The target is adenylate kinase from Ereboglobus, possibly a single domain of it.

Target sequence: MLQLSSLNQEHVSPTGLIRQEISRHTPLGQKAEAAARRGQSPSGETVTAIMRRWFWARKPDAGFALTGFPATLLQAKVFDEWLDARGESLDGVIDAADANDTASRHVVNHYRAHGLLLDDEALAPVLAK

Starting minibinder sequence: MPSREEVEEFLRRAREAGRRFRFRDMEDPRDYVLLMYVLMRRLGMRRLVFIDAEEAVEEALSQ

All structures and binding outcomes described here come from computation, not from experiment.

Round 1 puts lysine in place of Arg41, in the binder's second helix, and leucine in place of Met45, in the following loop. Arg41 hydrogen-bonds to target Ser6 and forms a salt bridge with Glu10, while Met45 rests against target Asp91 and Leu118. The design is predicted to bind more tightly and becomes the parent for further changes. Lys41 keeps only the salt bridge and Leu45 only the Asp91 contact. Binder Leu11, Phe23 and Leu35 gain hydrophobic contacts with target Val126, Leu118 and Leu123, which may explain the benefit, though neither change can be credited alone.

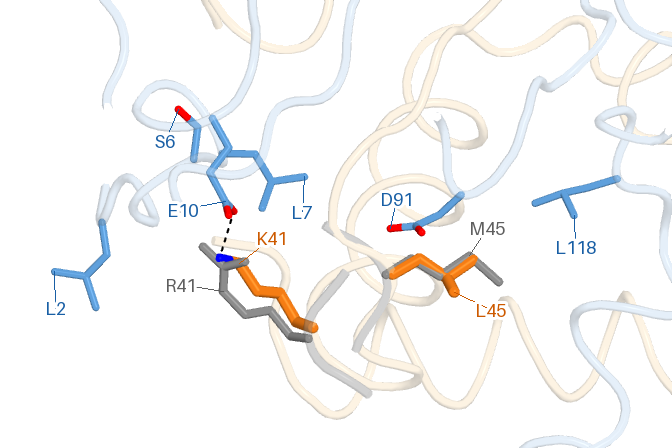
Lysine in place of Arg41 and leucine in place of Met45 near target Ser6, Glu10, Asp91 and Leu118, with old side chains gray, new ones orange and target residues blue. Here and below, any dashes link polar atoms that lie close in one sampled model; only those that persist from model to model count as bonds in the text.

Round 2 places proline at the binder's N-terminus in place of Met1, which lies against target Ser5. Predicted binding is weaker, and the parent stays. Pro1 only grazes target Gln3, and binder Leu11 loses target Val126, so reduced packing is a possible cause.

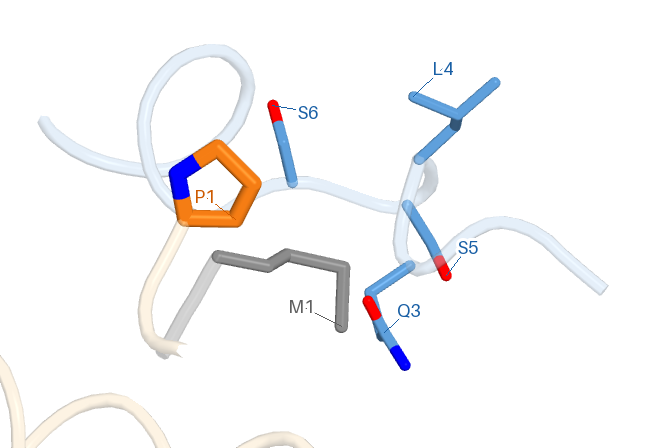
Proline in place of binder Met1, near target Gln3, Leu4, Ser5 and Ser6.

Round 3 combines proline in place of Met1 with lysine in place of Arg46. This binder loop arginine hydrogen-bonds to the backbone of target Asp61, and its own backbone bonds to Phe64 and Asp91. The pair is predicted to bind more weakly and is dropped. Pro1 has no lasting contact, and the shorter Lys46 keeps the main-chain bonds but loses Asp61. Since proline alone is already unfavorable, the lysine's effect is uncertain.

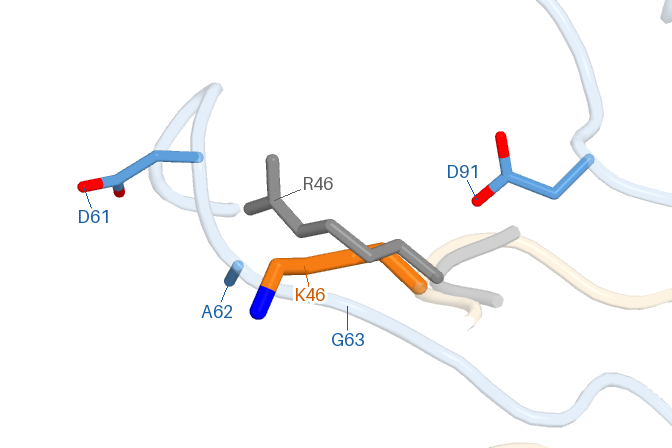
Lysine in place of Arg46, near target Asp61 and Asp91.

Round 4 tests methionine in place of Leu48, on the binder's strand. The leucine pairs its backbone with target Phe64 and Leu66 and packs against Asp91 and Gly92. The variant is predicted to bind more weakly and is not kept. Met48 preserves these contacts and adds target Ile94, so the local contacts do not explain the decline. A more flexible side chain may cost more to hold in position.

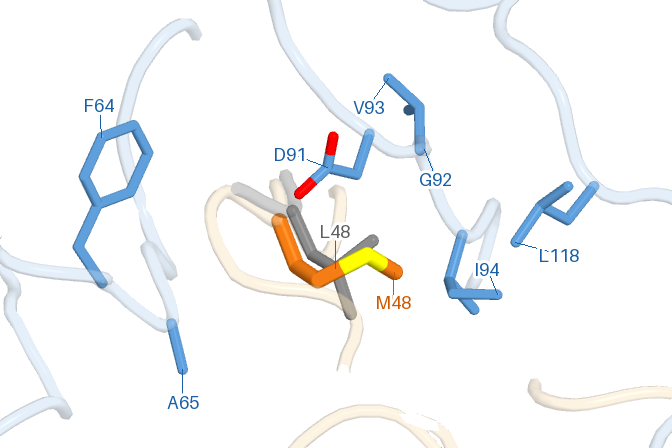
Methionine in place of Leu48, near target Phe64, Asp91, Gly92 and Ile94.

Round 5 tries phenylalanine in place of binder Met1, the terminal residue touching target Ser5. Weaker binding is predicted, leaving the parent unchanged. The ring only brushes target Leu4, and binder Leu11 and Phe23 lose target Val126 and Leu118. As with proline, the replacement seems to offer less packing than methionine.

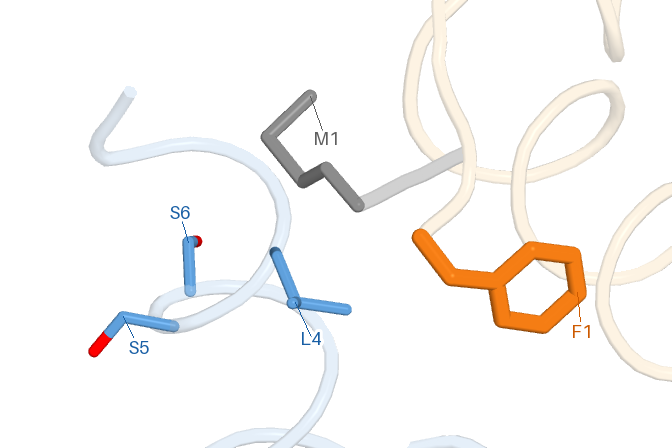
Phenylalanine in place of binder Met1, near target Leu4, Ser5 and Ser6.

Round 6 introduces tyrosine in place of Phe50, a binder strand residue that contacts target Thr67 and Ile94 and pairs its backbone with Leu66. This design is predicted to bind more weakly and is set aside. Tyr50 adds target Ala65, but binder Val49 loses target Pro70. The hydroxyl finds no hydrogen-bond partner on the target, and partly burying it may be costly.

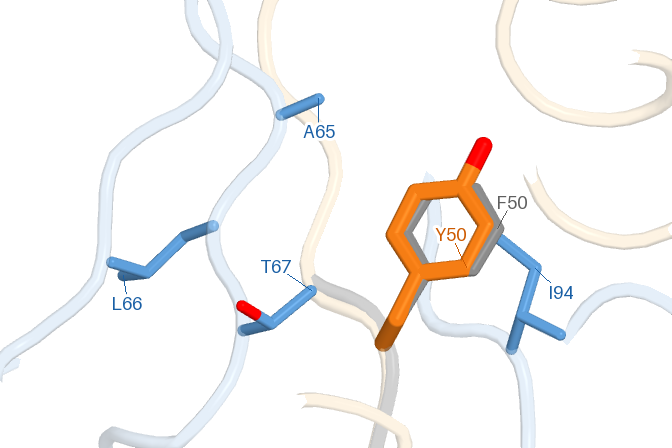
Tyrosine in place of Phe50, near target Ala65, Leu66, Thr67 and Ile94.

Round 7 alters the same strand with isoleucine in place of Leu48, which packs against target Asp91 and Gly92, and lysine in place of Phe50, which contacts Thr67 and Ile94. The result is predicted to bind far more weakly and is discarded. Backbone pairing survives, but Ile48 trades its side-chain contacts for target Ile94, and Lys50 extends to Ala96 without a salt bridge. An unpaired charge on a largely nonpolar surface is a plausible cause, although the isoleucine may contribute.

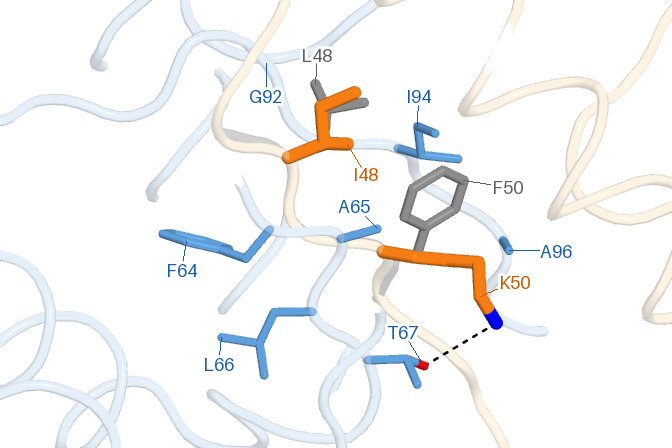
Isoleucine in place of Leu48 and lysine in place of Phe50, near target Phe64, Thr67, Gly92, Ile94 and Ala96.

Round 8 pairs proline in place of binder Met1, beside target Ser5, with tryptophan in place of Tyr32, which meets target Ala96 from the second helix. The combination is predicted to bind more tightly, and both changes enter the parent. Pro1 makes no stable contact, Trp32 keeps Ala96, and binder Phe21 gains target Ala124 and Leu127 as binder Leu11 loses its contacts. Proline alone was unfavorable in the same parent, so the gain probably comes from tryptophan, perhaps through its broader nonpolar face.

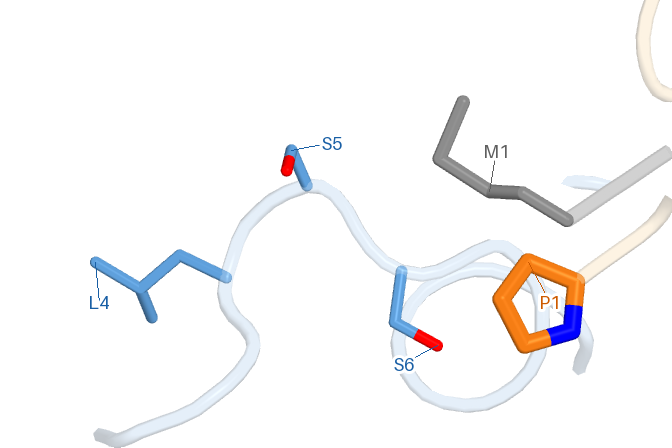
Proline in place of binder Met1, near target Leu4, Ser5 and Ser6.

Round 9 has phenylalanine in place of Met36, in the binder's second helix, and asparagine in place of Leu61, in its third. Both original residues touch target His11, and Met36 also reaches Leu7 and Ala65. Predicted binding is much weaker, so neither change is retained. Phe36 keeps only Leu7, while Asn61 contacts target Asn8 and hydrogen-bonds to His11. The new bond may not repay the lost hydrophobic packing, but the two effects cannot be separated.

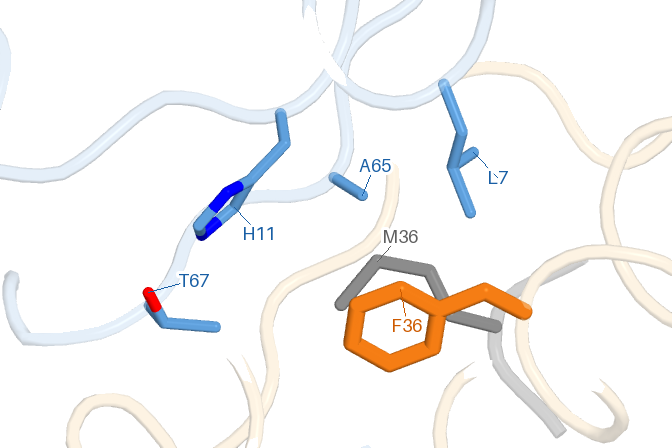
Phenylalanine in place of Met36, near target Leu7, His11, Ala65 and Thr67.

Round 10 brings tyrosine in place of Leu39, which packs against target Ile94 from the second helix, and leucine in place of Glu58. That third-helix glutamate hydrogen-bonds to target Ser13 and forms a salt bridge with Arg19. The design is predicted to bind far more weakly, and the parent stands. Tyr39 adds target Leu118, Ala122 and Leu123, while Leu58 merely rests on His11 and Thr15. Either crowding by the ring or loss of the polar bonds could be responsible.

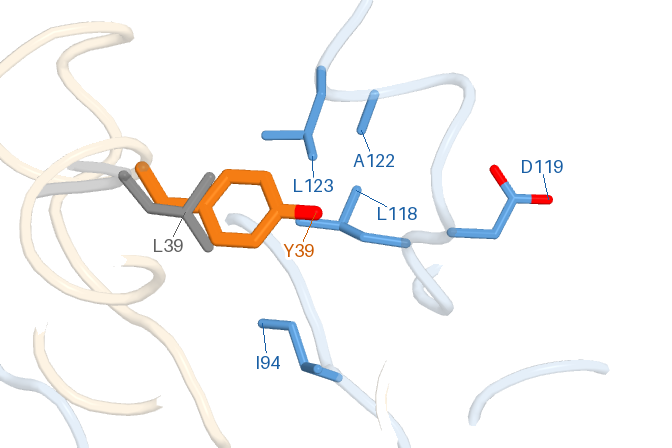
Tyrosine in place of Leu39, near target Ile94, Leu118, Ala122 and Leu123.

Round 11 uses glutamate in place of Lys41, the second-helix partner of target Glu10, and methionine in place of Leu45, the loop residue against target Asp91. Together they are predicted to bind more weakly and go no further. Met45 regains target Leu118, while Glu41 loses the salt bridge, hydrogen-bonds to target Ser5 and touches Leu7. Reversing the charge near Glu10 is a likely liability, though it is not tested alone.

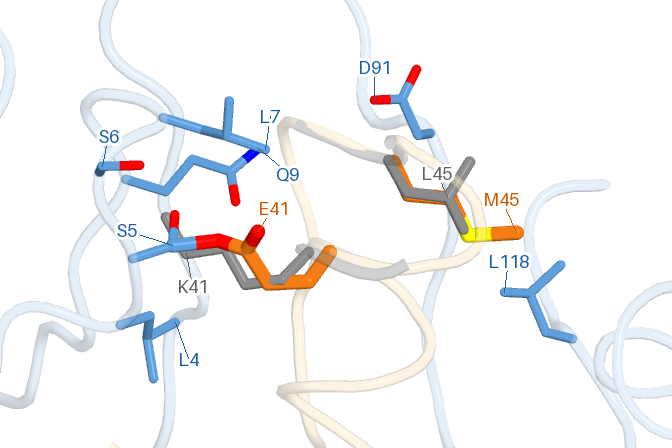
Glutamate in place of Lys41 and methionine in place of Leu45, near target Ser5, Leu7, Asp91 and Leu118.

Round 12 sets valine in place of Ala14, which touches target Leu127 from the binder's first helix. Predicted binding is essentially unchanged, and alanine stays. Val14 keeps the same contact, and a few others appear elsewhere to no evident benefit. The site seems to accept either small hydrophobic residue.

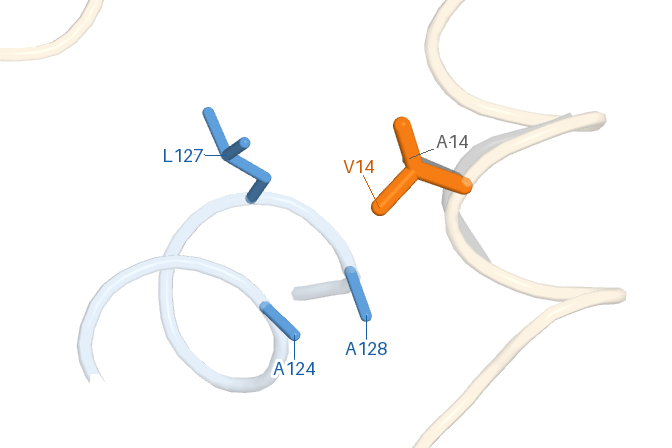
Valine in place of Ala14, near target Ala124, Leu127 and Ala128.

Round 13 examines isoleucine in place of Met26, a binder loop residue with no consistent target contact. The variant is predicted to bind more weakly and is left behind. Ile26 also stays clear of the target, while binder Phe21 loses target Ala124 and Leu127. Any effect is presumably indirect, perhaps through the shape of the loop.

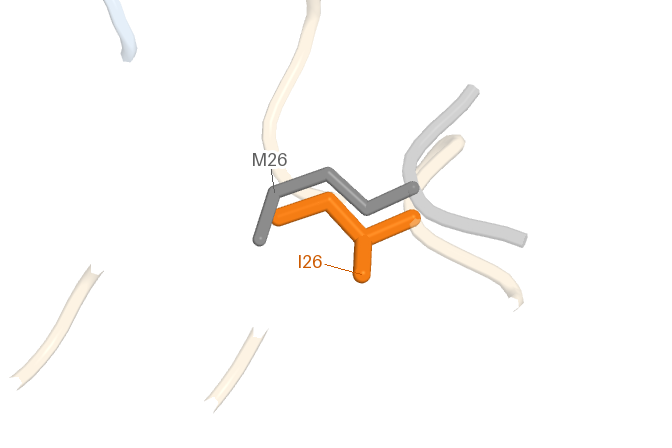
Isoleucine in place of Met26, with no target residue close enough to draw.

Round 14 combines methionine in place of Trp32, the second-helix contact for target Ala96, with threonine in place of Glu58, the third-helix partner of Ser13 and Arg19. Far weaker binding is predicted, and the parent is kept. Met32 scarcely reaches Ala96, and Thr58 loses both polar bonds and only skims target His11. Both side chains may be too small for their roles, with neither singled out.

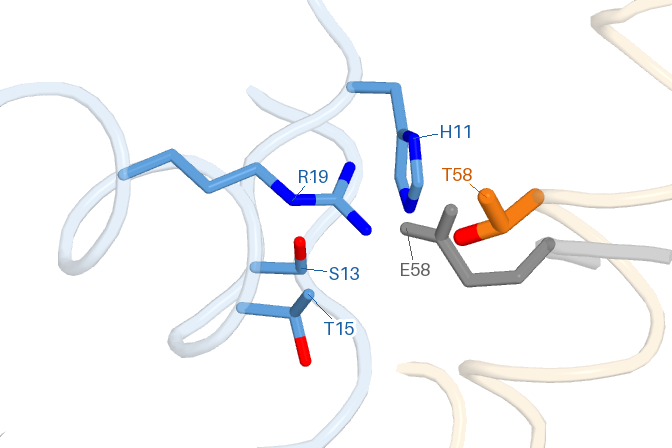
Threonine in place of Glu58, near target His11, Ser13, Thr15 and Arg19.

Round 15 puts glutamine in place of Arg46, the loop residue bonded to target Asp61, and arginine in place of Ile51. This strand isoleucine nestles among target Val93, Val107, Val108 and Tyr111. The pair is predicted to bind more weakly and is not adopted. Gln46 loses Asp61, while Arg51 gives up Val108 and Tyr111, touches Asp95 and hydrogen-bonds to Ser104 and the Pro70 backbone. A charged residue probably suits this hydrophobic pocket poorly, although the loss at position 46 may also matter.

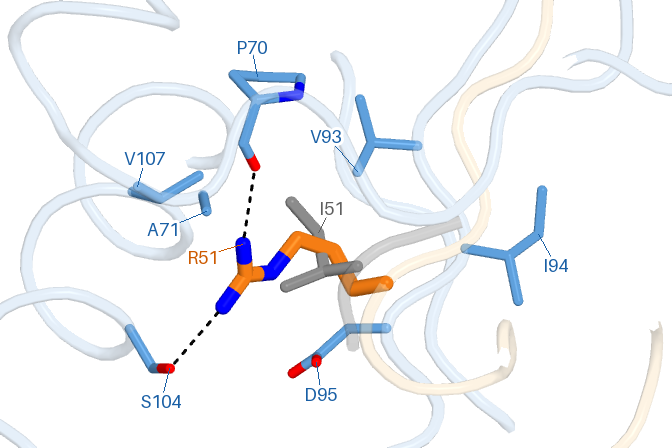
Arginine in place of Ile51, near target Pro70, Val93, Asp95, Ser104 and Val107.

Round 16 tests tyrosine in place of Arg22, a binder loop residue in marginal contact with target Asp120. The design is predicted to bind much more weakly and is dropped. Tyr22 packs against Asp120, but neighboring Phe21 loses both that residue and target Ala124. The ring may disturb the loop, and removing a positive charge beside the aspartate may add to the cost.

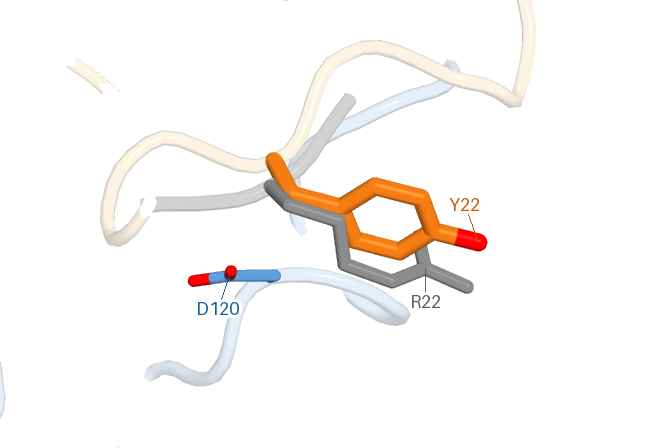
Tyrosine in place of Arg22, near target Asp120.

Round 17 introduces glycine in place of Ala60, which sits in the binder's third helix without a lasting target contact. This variant is predicted to bind more tightly and becomes the parent. Gly60 likewise makes no steady contact and nothing shifts elsewhere, so the contacts offer no explanation.

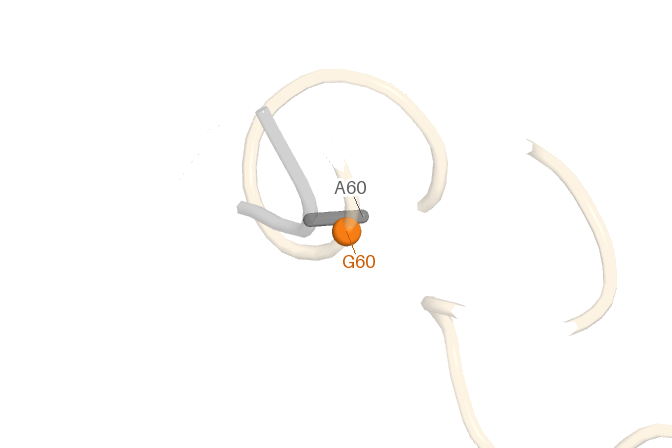
Glycine in place of Ala60, with no target residue close enough to draw.

Round 18 tries valine in place of Pro2 and tryptophan in place of Ser3, two residues of the binder's N-terminal loop that do not stably touch the target. The design is predicted to bind about as tightly as the parent, which remains. Val2 pairs its backbone with target Leu4, and Trp3 lies against target Met1, Leu2 and Gln3. Ordering two chain ends may cost as much as these contacts provide.

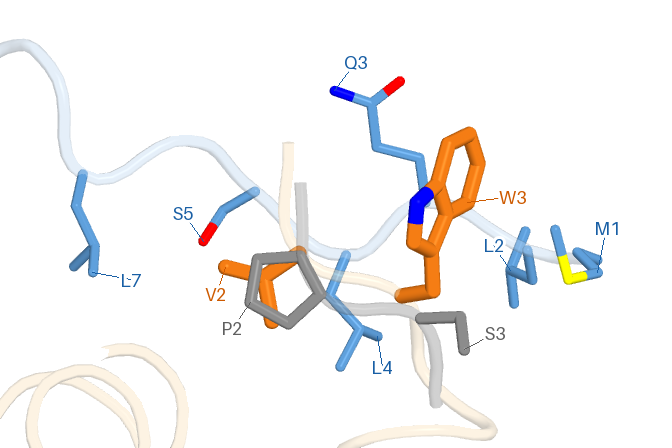
Valine in place of Pro2 and tryptophan in place of Ser3, near target Met1, Leu2, Gln3 and Leu4.

The best design overall is that of round 17, carrying Pro1, Trp32, Lys41, Leu45 and Gly60. It is predicted to bind far more tightly than the starting minibinder, and its interface is modelled with confidence.

Final sequence: PPSREEVEEFLRRAREAGRRFRFRDMEDPRDWVLLMYVLMKRLGLRRLVFIDAEEAVEEGLSQ

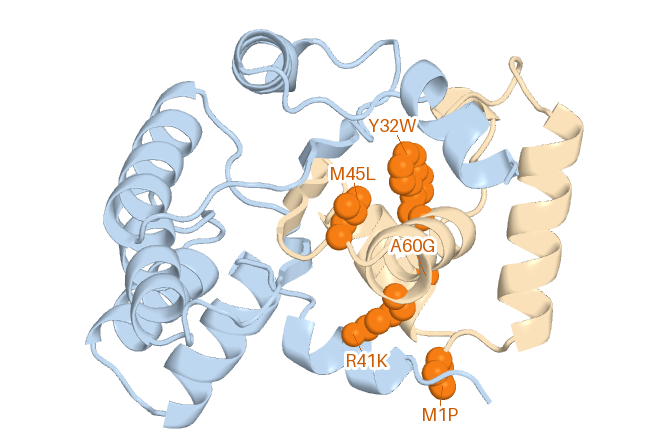
The final complex, with the target pale blue, the binder pale orange and side chains that differ from the start as orange spheres.

The predictions favor a binder whose residues 46 to 51 pair through their backbone with target Phe64, Leu66, Asp91, Gly92, Ile94 and Ala96. This strand prefers nonpolar side chains: leucine at 48, phenylalanine at 50 and, on less direct evidence, isoleucine at 51. In the second helix, the favored designs have a large aromatic at 32 against target Ala96, methionine at 36, leucine at 39 and a positive charge at 41 facing target Glu10. Binder Ala14, Phe21, Phe23, Leu35 and Leu43 supply hydrophobic cover for the target's C-terminal helix.

The predictions also favor retaining binder Arg22 and Met26. Arg46, Glu58 and Leu61 appear worth keeping too, although they were changed only in pairs and Glu58's polar bonds are absent from the final model. Changes to avoid include polar or charged groups at 50 and 51, an acid at 41 and tyrosine at 22. Extra contacts alone are a poor guide, since several variants that add them are predicted to bind no more tightly.